# Designing a minibinder for a Halomonas DUF2726 domain-containing protein

Target sequence: AGLKRARRLPYVRHETLNTDAEQTFAKTLERVVGDRYRLSYKVRMADVIGVRFKRRGKNDKQWWRAFRKISSKHLDVIVSAPHGGHIYLAIELDDSSHARRSRRQRDEFVNQALQDAGVTLVRFRARQFYKAKEVRELLRPYLDLPDPEATAEAV

Starting binder: MIKKKVLYYIKLFKKLEVEVTNSSGMPTYRLTDKDGKPITITFYFNKNGKIVKAKVRENGVVQEYEFKQ

Predicted complex (target, then binder):
């Protein structure tokens, strides 16, 4: 019979949280927001929004169906106040596969759900390079970021 | 001046292929002219998140710029 192996659970670590493309984008985002905001990656959608009606007992199929849709999905980046404060913005990084039908349907659900729940979503295309200045200007309406134009005029 | 700034942002949205779904209202850039008076530029997106229009309010006057997809 030999030595009986100790029971081991069937899990192994991932080496990185973010893909290479996500890391490239994240580096730019971190430069843009600095210490003003917290960037959280791979945030479960159910931790950003919730089902707007109360569950009517533990067997409320409608409530659980709604919850399951957002608990099985995550958002690439959430911009919040430090320490997990106010949620300002959700950001998604889209790759070239977003033309597929099933991904368009997921994107439509995510877009509509966040919009209806009161969270703005900005989708960036995955790229090899980003200029921090350009990303900053795109995000300026949603975040309190330094304004190069106002700074130049003030001096 | 203000037209150049609007064109800059439009080129930027298109260059980076950014799609926006706003929770409420439309993104508004708030600027100040040389006299300290407010200027706002508001961008509008179609259902696909692509920019289609800008409204500029300056000294109570509104100008609109429409853009092709």
């Amino acid at each position: 019979a030999g030595l009986k192996r100790a029971r081991r659970l069937p899990y192994v670590r991932h080496e990185t949280l973010n893909t290479d493309a996500e890391q490239t984008f994240a580096k730019t985002l971190e430069r843009v927001v600095g210490d003003r905001y917290r960037l959280s990656y791979k945030v479960r959608m159910a931790d950003v929004i919730g089902v707007r009606f109360k569950r009517r007992g533990k067997n409320d199929k409608q409530w659980w169906r709604a919850f399951r849709k957002i608990s099985s999905k995550h958002l690439d980046v959430i911009v919040s106040a430090p320490h997990g404060g106010h949620i300002y913005l959700a950001i998604e990084l889209d790759d070239s596969s977003h033309a597929r039908r099933s991904r368009r349907q997921r994107d439509e659900f995510v877009n509509q759900a966040l919009q209806d729940a009161g969270v703005t979503l900005v989708r960036f295309r995955a790229r090899q390079f980003y200029k921090a200045k350009e990303v900053r200007e795109l995000l300026r309406p949603y975040l309190d970021l330094p304004d190069p134009e106002a700074t130049a005029e003030a001096v | 001046m203000i037209k150049k700034k609007v064109l800059y942002y439009i080129k930027l949205f298109k260059k980076l292929e950014v799609e926006v779904t706003n929770s409420s209202g439309m993104p508004t850039y708030r600027l100040t002219d040389k006299d300290g008076k407010p200027i706002t530029i508001t961008f509008y997106f179609n259902k696909n998140g692509k920019i289609v229009k800008a409204k500029v309010r300056e000294n109570g006057v509104v100008q609109e710029y429409e853009f092709k997809q």

All structures and effects on binding here are a model's predictions, not measurements.

## The binder's helix and first strand

Is L to E at position 12, where the binder's helix rests against the target's E134 and L138, predicted to be enhancing, neutral or detrimental?

Strongly detrimental compared with the baseline, the best design so far. The variant has no reliable bound arrangement, probably because a negative charge suits neither oily L138 nor acidic E134.

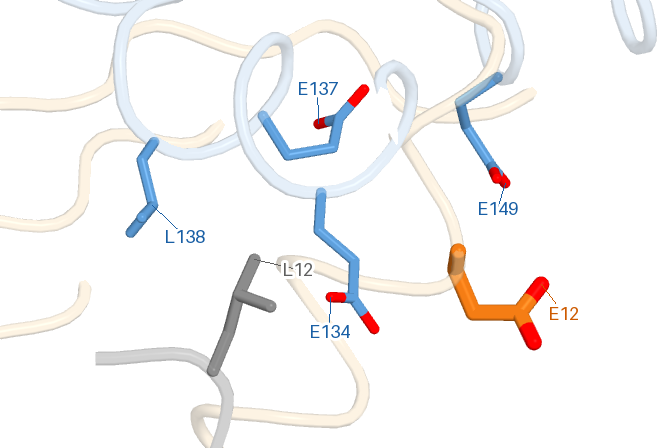
L to E at position 12, overlaid on the earlier pose near E134 and L138, with the old side chain gray, the new one orange and target residues blue. Each close-up shows one of several predicted models, with close polar atoms joined by dashes; some don't hold up in repeat predictions, and the text doesn't count them.

The binder's T21 touches the target's N111 and Q115 and pairs backbones with L121, while S23 hydrogen-bonds to T120. True or false: T to L at position 21 with S to V at position 23 would cost predicted binding?

True. The leucine adds packing on the target's L121, but the valine touches only Q115, and the binder's N22 loses its bond to Y142. The missing hydrogen bonds may be responsible, though neither swap is isolated.

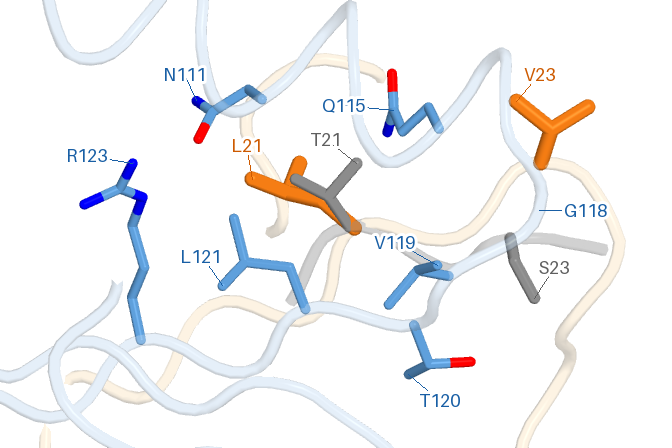
T to L at position 21 and S to V at position 23, near N111, Q115, T120 and L121.

Is predicted binding lost with L to Q at position 16, a helix residue lying against the target's R127 and L138?

Yes, it declines sharply, and no convincing complex forms. A polar amide is presumably a poor partner for the target's L138.

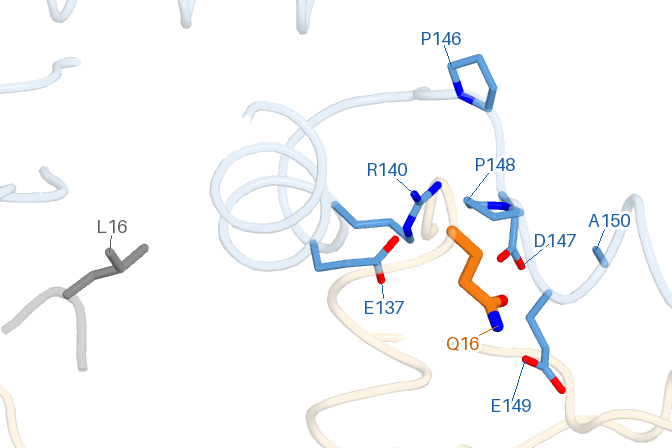
L to Q at position 16, overlaid on the earlier pose, with E137, R140 and P146 to A150.

How does L to P at position 16, replacing that same leucine, look for binding?

Very poor in the prediction, again without a dependable placement. Proline has less reach and no backbone NH, so it may disrupt both the packing and the helix.

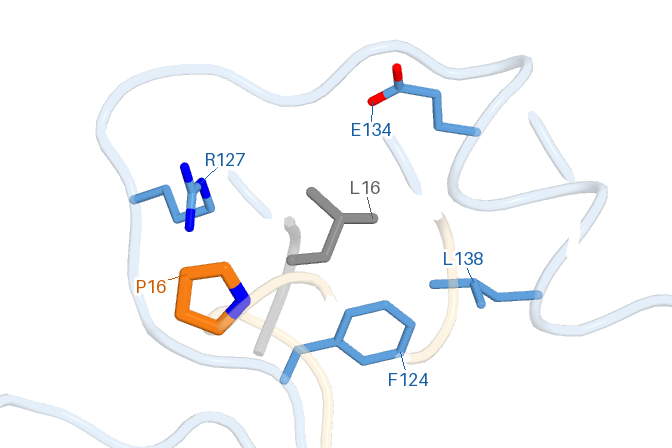
L to P at position 16, overlaid on the earlier pose near F124, R127 and L138.

The binder's Y9 hydrogen-bonds to the target's E137, and N22 to Q115 and Y142. If Y to K at position 9 and N to V at position 22 were the only differences from the baseline, would predicted binding remain the same?

No, it would decrease greatly. The model cannot dock this variant with confidence, and either swap could be the cause.

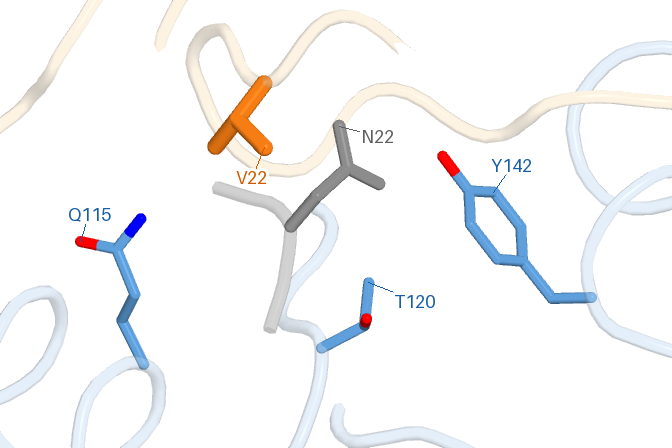
N to V at position 22, overlaid on the earlier pose near Q115, T120 and Y142.

## The first strand and the loop after it

How should N to F at position 22 be classed, given that the asparagine bonds to the target's Y142 and, through its backbone, to Q115?

As detrimental to predicted affinity. The ring lies against Y142, but both bonds disappear, suggesting that this loop suits a small polar residue better.

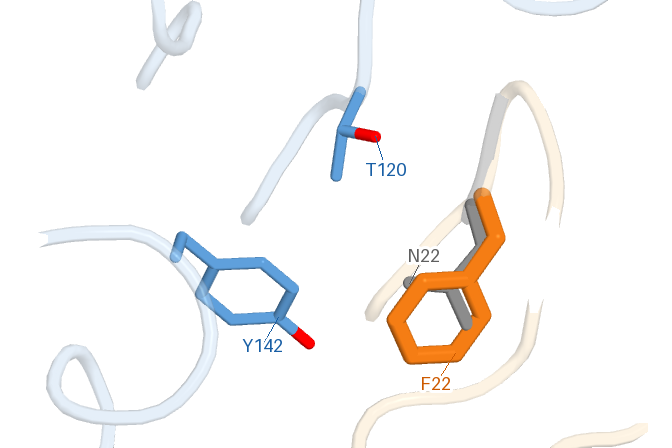
N to F at position 22, beside T120 and Y142.

The binder's Y9 bonds to the target's E137, while E19 pairs backbones with R123 and sits near the like-charged D94. True or false: Y to M at position 9 with E to D at position 19 would cost binding?

True, the model expects a loss. The methionine only leans on E137, which gains a salt bridge from the binder's K5. The shorter aspartate keeps the pairing and no longer crowds D94, so losing the tyrosine is a plausible but unproven cause.

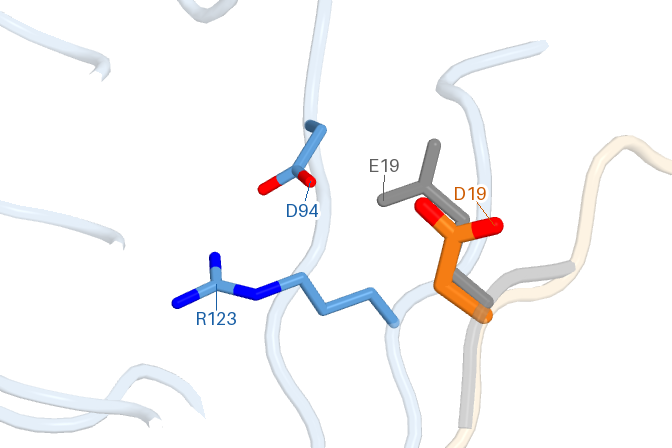
E to D at position 19, near D94 and R123.

Is binding lost with E to R at position 19, that same acid near the target's D94?

No, it is predicted to be gained, and this variant becomes the baseline. The arginine forms a salt bridge with D94 and lies along the target's R123, keeping the backbone pairing. Turning repulsion into attraction apparently outweighs the like charge of R123 and a lost bridge from the binder's E17 to R125.

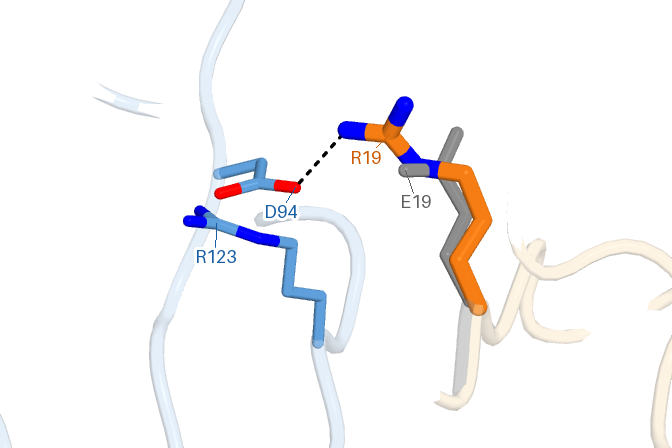
E to R at position 19, with D94 and R123.

How does T to I at position 21 look, where the threonine touches the target's Q115 and pairs backbones with L121?

Promising: predicted binding improves, and the swap is kept. Isoleucine holds the pairing and fits against N111, Q115 and L121. It probably adds nonpolar surface while retaining threonine's strand-friendly branching. Leucine made the same contacts in a weaker variant, but alongside another swap.

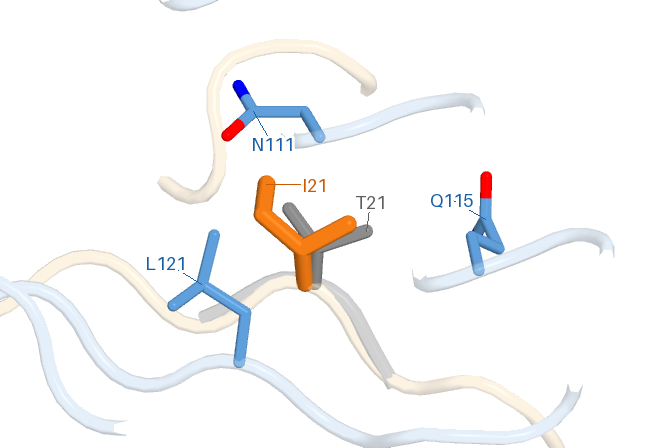
T to I at position 21, among N111, Q115 and L121.

## The second strand, the helix and their neighbors

The binder's P27 sits against the target's P141 and Y142, and Y29 touches E137 and P141, bonding to the E137 backbone. With only P to T at position 27 and Y to F at position 29, would predicted binding stay the same?

No, it would increase, and both swaps enter the baseline. The threonine keeps proline's contacts and bonds to Y142, while the phenylalanine stays on P141. The binder's N22 gives up Y142 and settles against T120, and S23 leaves G118. The threonine's bond may help, but the credit cannot be divided.

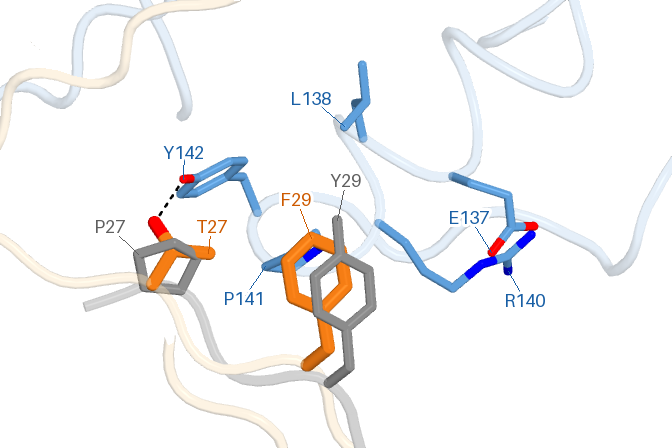
P to T at position 27 and Y to F at position 29, near E137, P141 and Y142.

The binder's L16 now touches the target's R127, E134 and L138. Is L to V at position 16 enhancing, neutral or detrimental?

Detrimental, by prediction. Valine contacts F124 and L138 but misses R127 and E134. Being nonpolar seems insufficient without leucine's length or its preference for helices.

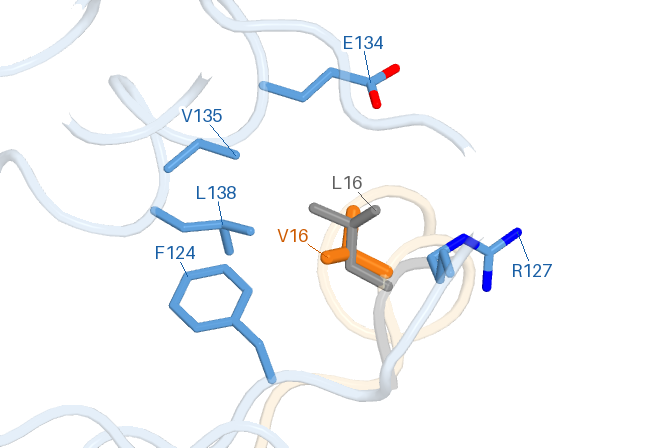
L to V at position 16, among F124, R127, E134 and L138.

True or false: Y to R at position 9, where the tyrosine both touches and bonds to the target's E137, would cost binding?

True, and the predicted loss is large, even though arginine forms a salt bridge with E137. Every variant replacing this tyrosine has fared worse, hinting that its ring matters, but the contacts do not explain so steep a drop.

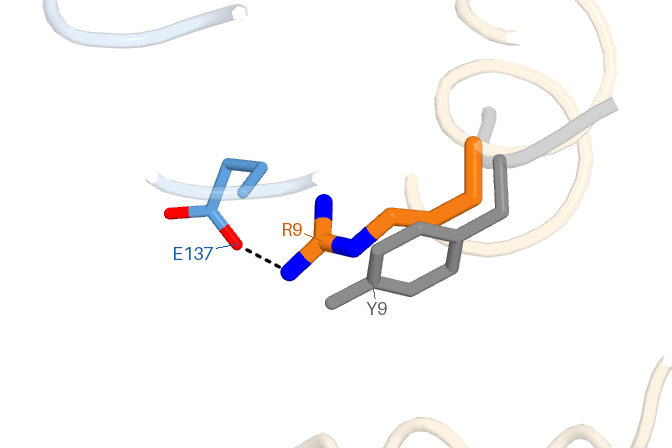
Y to R at position 9, beside E137.

The binder's L16 meets the target's R127, E134 and L138, and R19 lies along R123. Is binding lost with L to Q at position 16 plus R to Y at position 19?

Yes, predicted binding falls steeply, leaving no trustworthy complex. The glutamine did similar harm alone, so little can be inferred about the tyrosine.

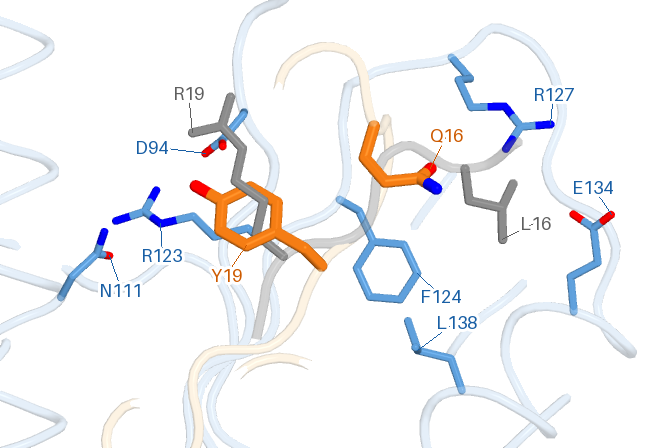
L to Q at position 16 and R to Y at position 19, with D94, R123, R127 and L138.

## The first strand, the loops and the N terminus

The binder's V20 only grazes the target's T120 to V122 and Y142, while N22 bonds to Q115 and touches T120. How does V to W at position 20 with N to Q at position 22 look?

Very poor; modelled binding deteriorates badly. Yet tryptophan reaches V122, L138 and Y142, and glutamine adds bonds to T120 and Y142. These contacts do not explain the result, though the added bulk may strain the fit.

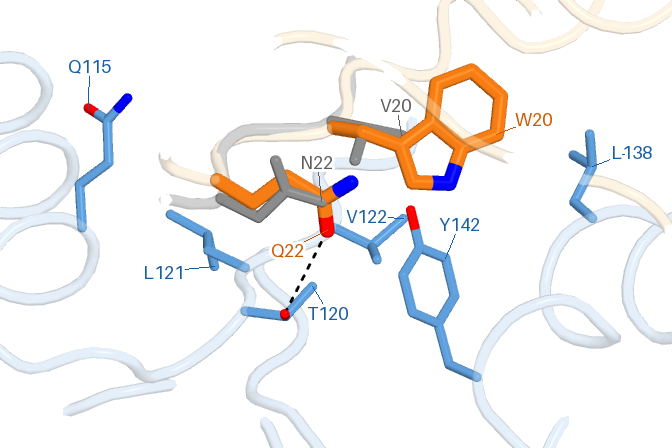
V to W at position 20 and N to Q at position 22, near T120, V122, L138 and Y142.

If V to I at position 20, that lightly engaged valine, were the only difference, would predicted binding remain the same?

Yes, roughly, and the baseline stands. Isoleucine presses on the target's V122 and Y142, but the binder's T27 slips off P141, so the changes may cancel.

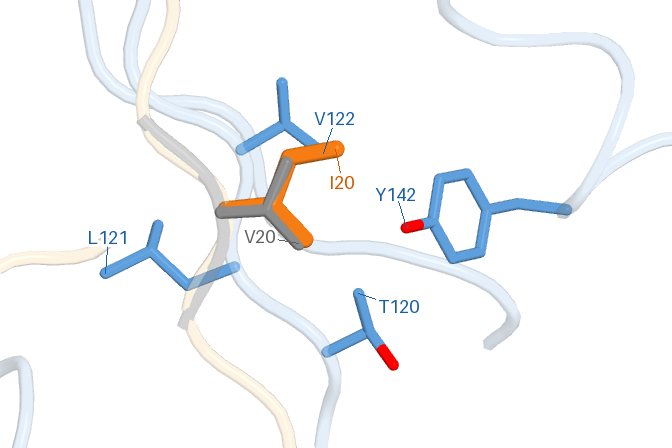
V to I at position 20, near V122 and Y142.

Is E to G at position 17, a loop residue resting on the target's R125, enhancing, neutral or detrimental?

Enhancing, in the model, and it joins the baseline. Glycine hardly contacts the target, but the binder's K15 gains a backbone bond to R125 and packing on R127, while L16 reaches F124. Y9 loses its bond to E137. Glycine's flexibility probably lets the end of the helix settle closer.

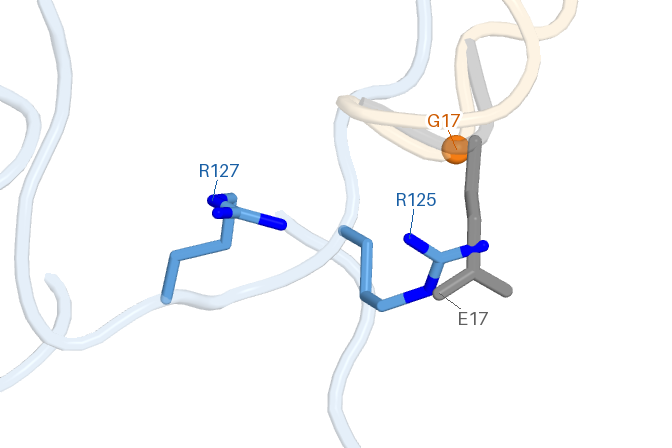
E to G at position 17, near R125 and R127.

True or false: S to P at position 23, where the serine now just brushes the target's Q115, would cost binding?

False; predicted binding is about retained, and the baseline is unchanged. Proline meets the target's G118, and the binder's L16 regains R127. With the serine's earlier bonds already gone, there is presumably little to lose.

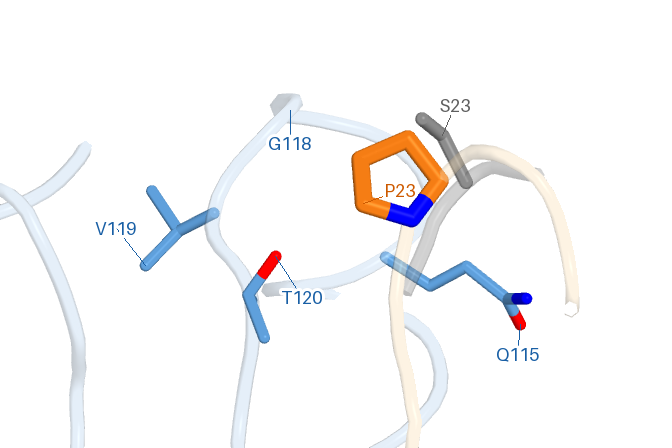
S to P at position 23, near Q115 and G118.

Is binding lost with M to Q at position 1, which touches the target's terminal V155?

No, it is predicted to be roughly preserved, and the swap is not carried forward. Glutamine makes no lasting contact, suggesting that this meeting of chain ends contributes little.

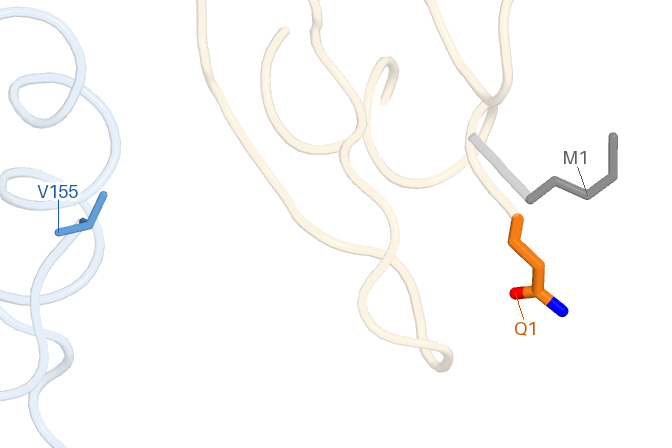
M to Q at position 1, with V155.

## What the target wants

The best design carries G17, R19, I21, T27 and F29. It is predicted to bind far better than the starting binder, with a confidently modelled interface.

Best binder: MIKKKVLYYIKLFKKLGVRVINSSGMTTFRLTDKDGKPITITFYFNKNGKIVKAKVRENGVVQEYEFKQ

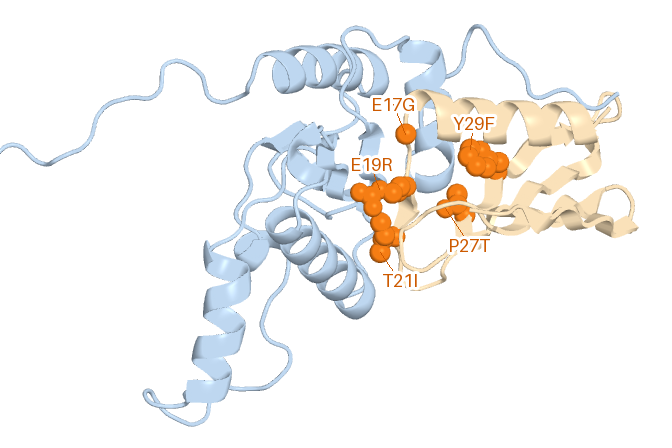
The whole final complex, with the target pale blue, the binder pale orange and side chains that differ from the start as orange spheres.

The predictions favor a nonpolar helix face, with the binder's L12, F13 and L16, joined by V18, covering the target's L138. Position 16 prefers leucine to every alternative tried, and glycine at 17 appears to help the neighboring backbone bond to the target's R125.

They also favor a binder strand paired with the target's L121 and R123, carrying arginine at 19 near D94 and isoleucine at 21 against N111 and Q115. The binder's T27 and F29, tested only together, cover the target's P141 and Y142. Tyrosine at 9 and asparagine at 22 are best retained, while positions 1, 20 and 23 tolerate at least some change.

The predictions argue against acids at 12 or 19, glutamine, proline or valine at 16, arginine at 9, and bulky replacements in the 20 and 22 region, even when a swap adds contacts.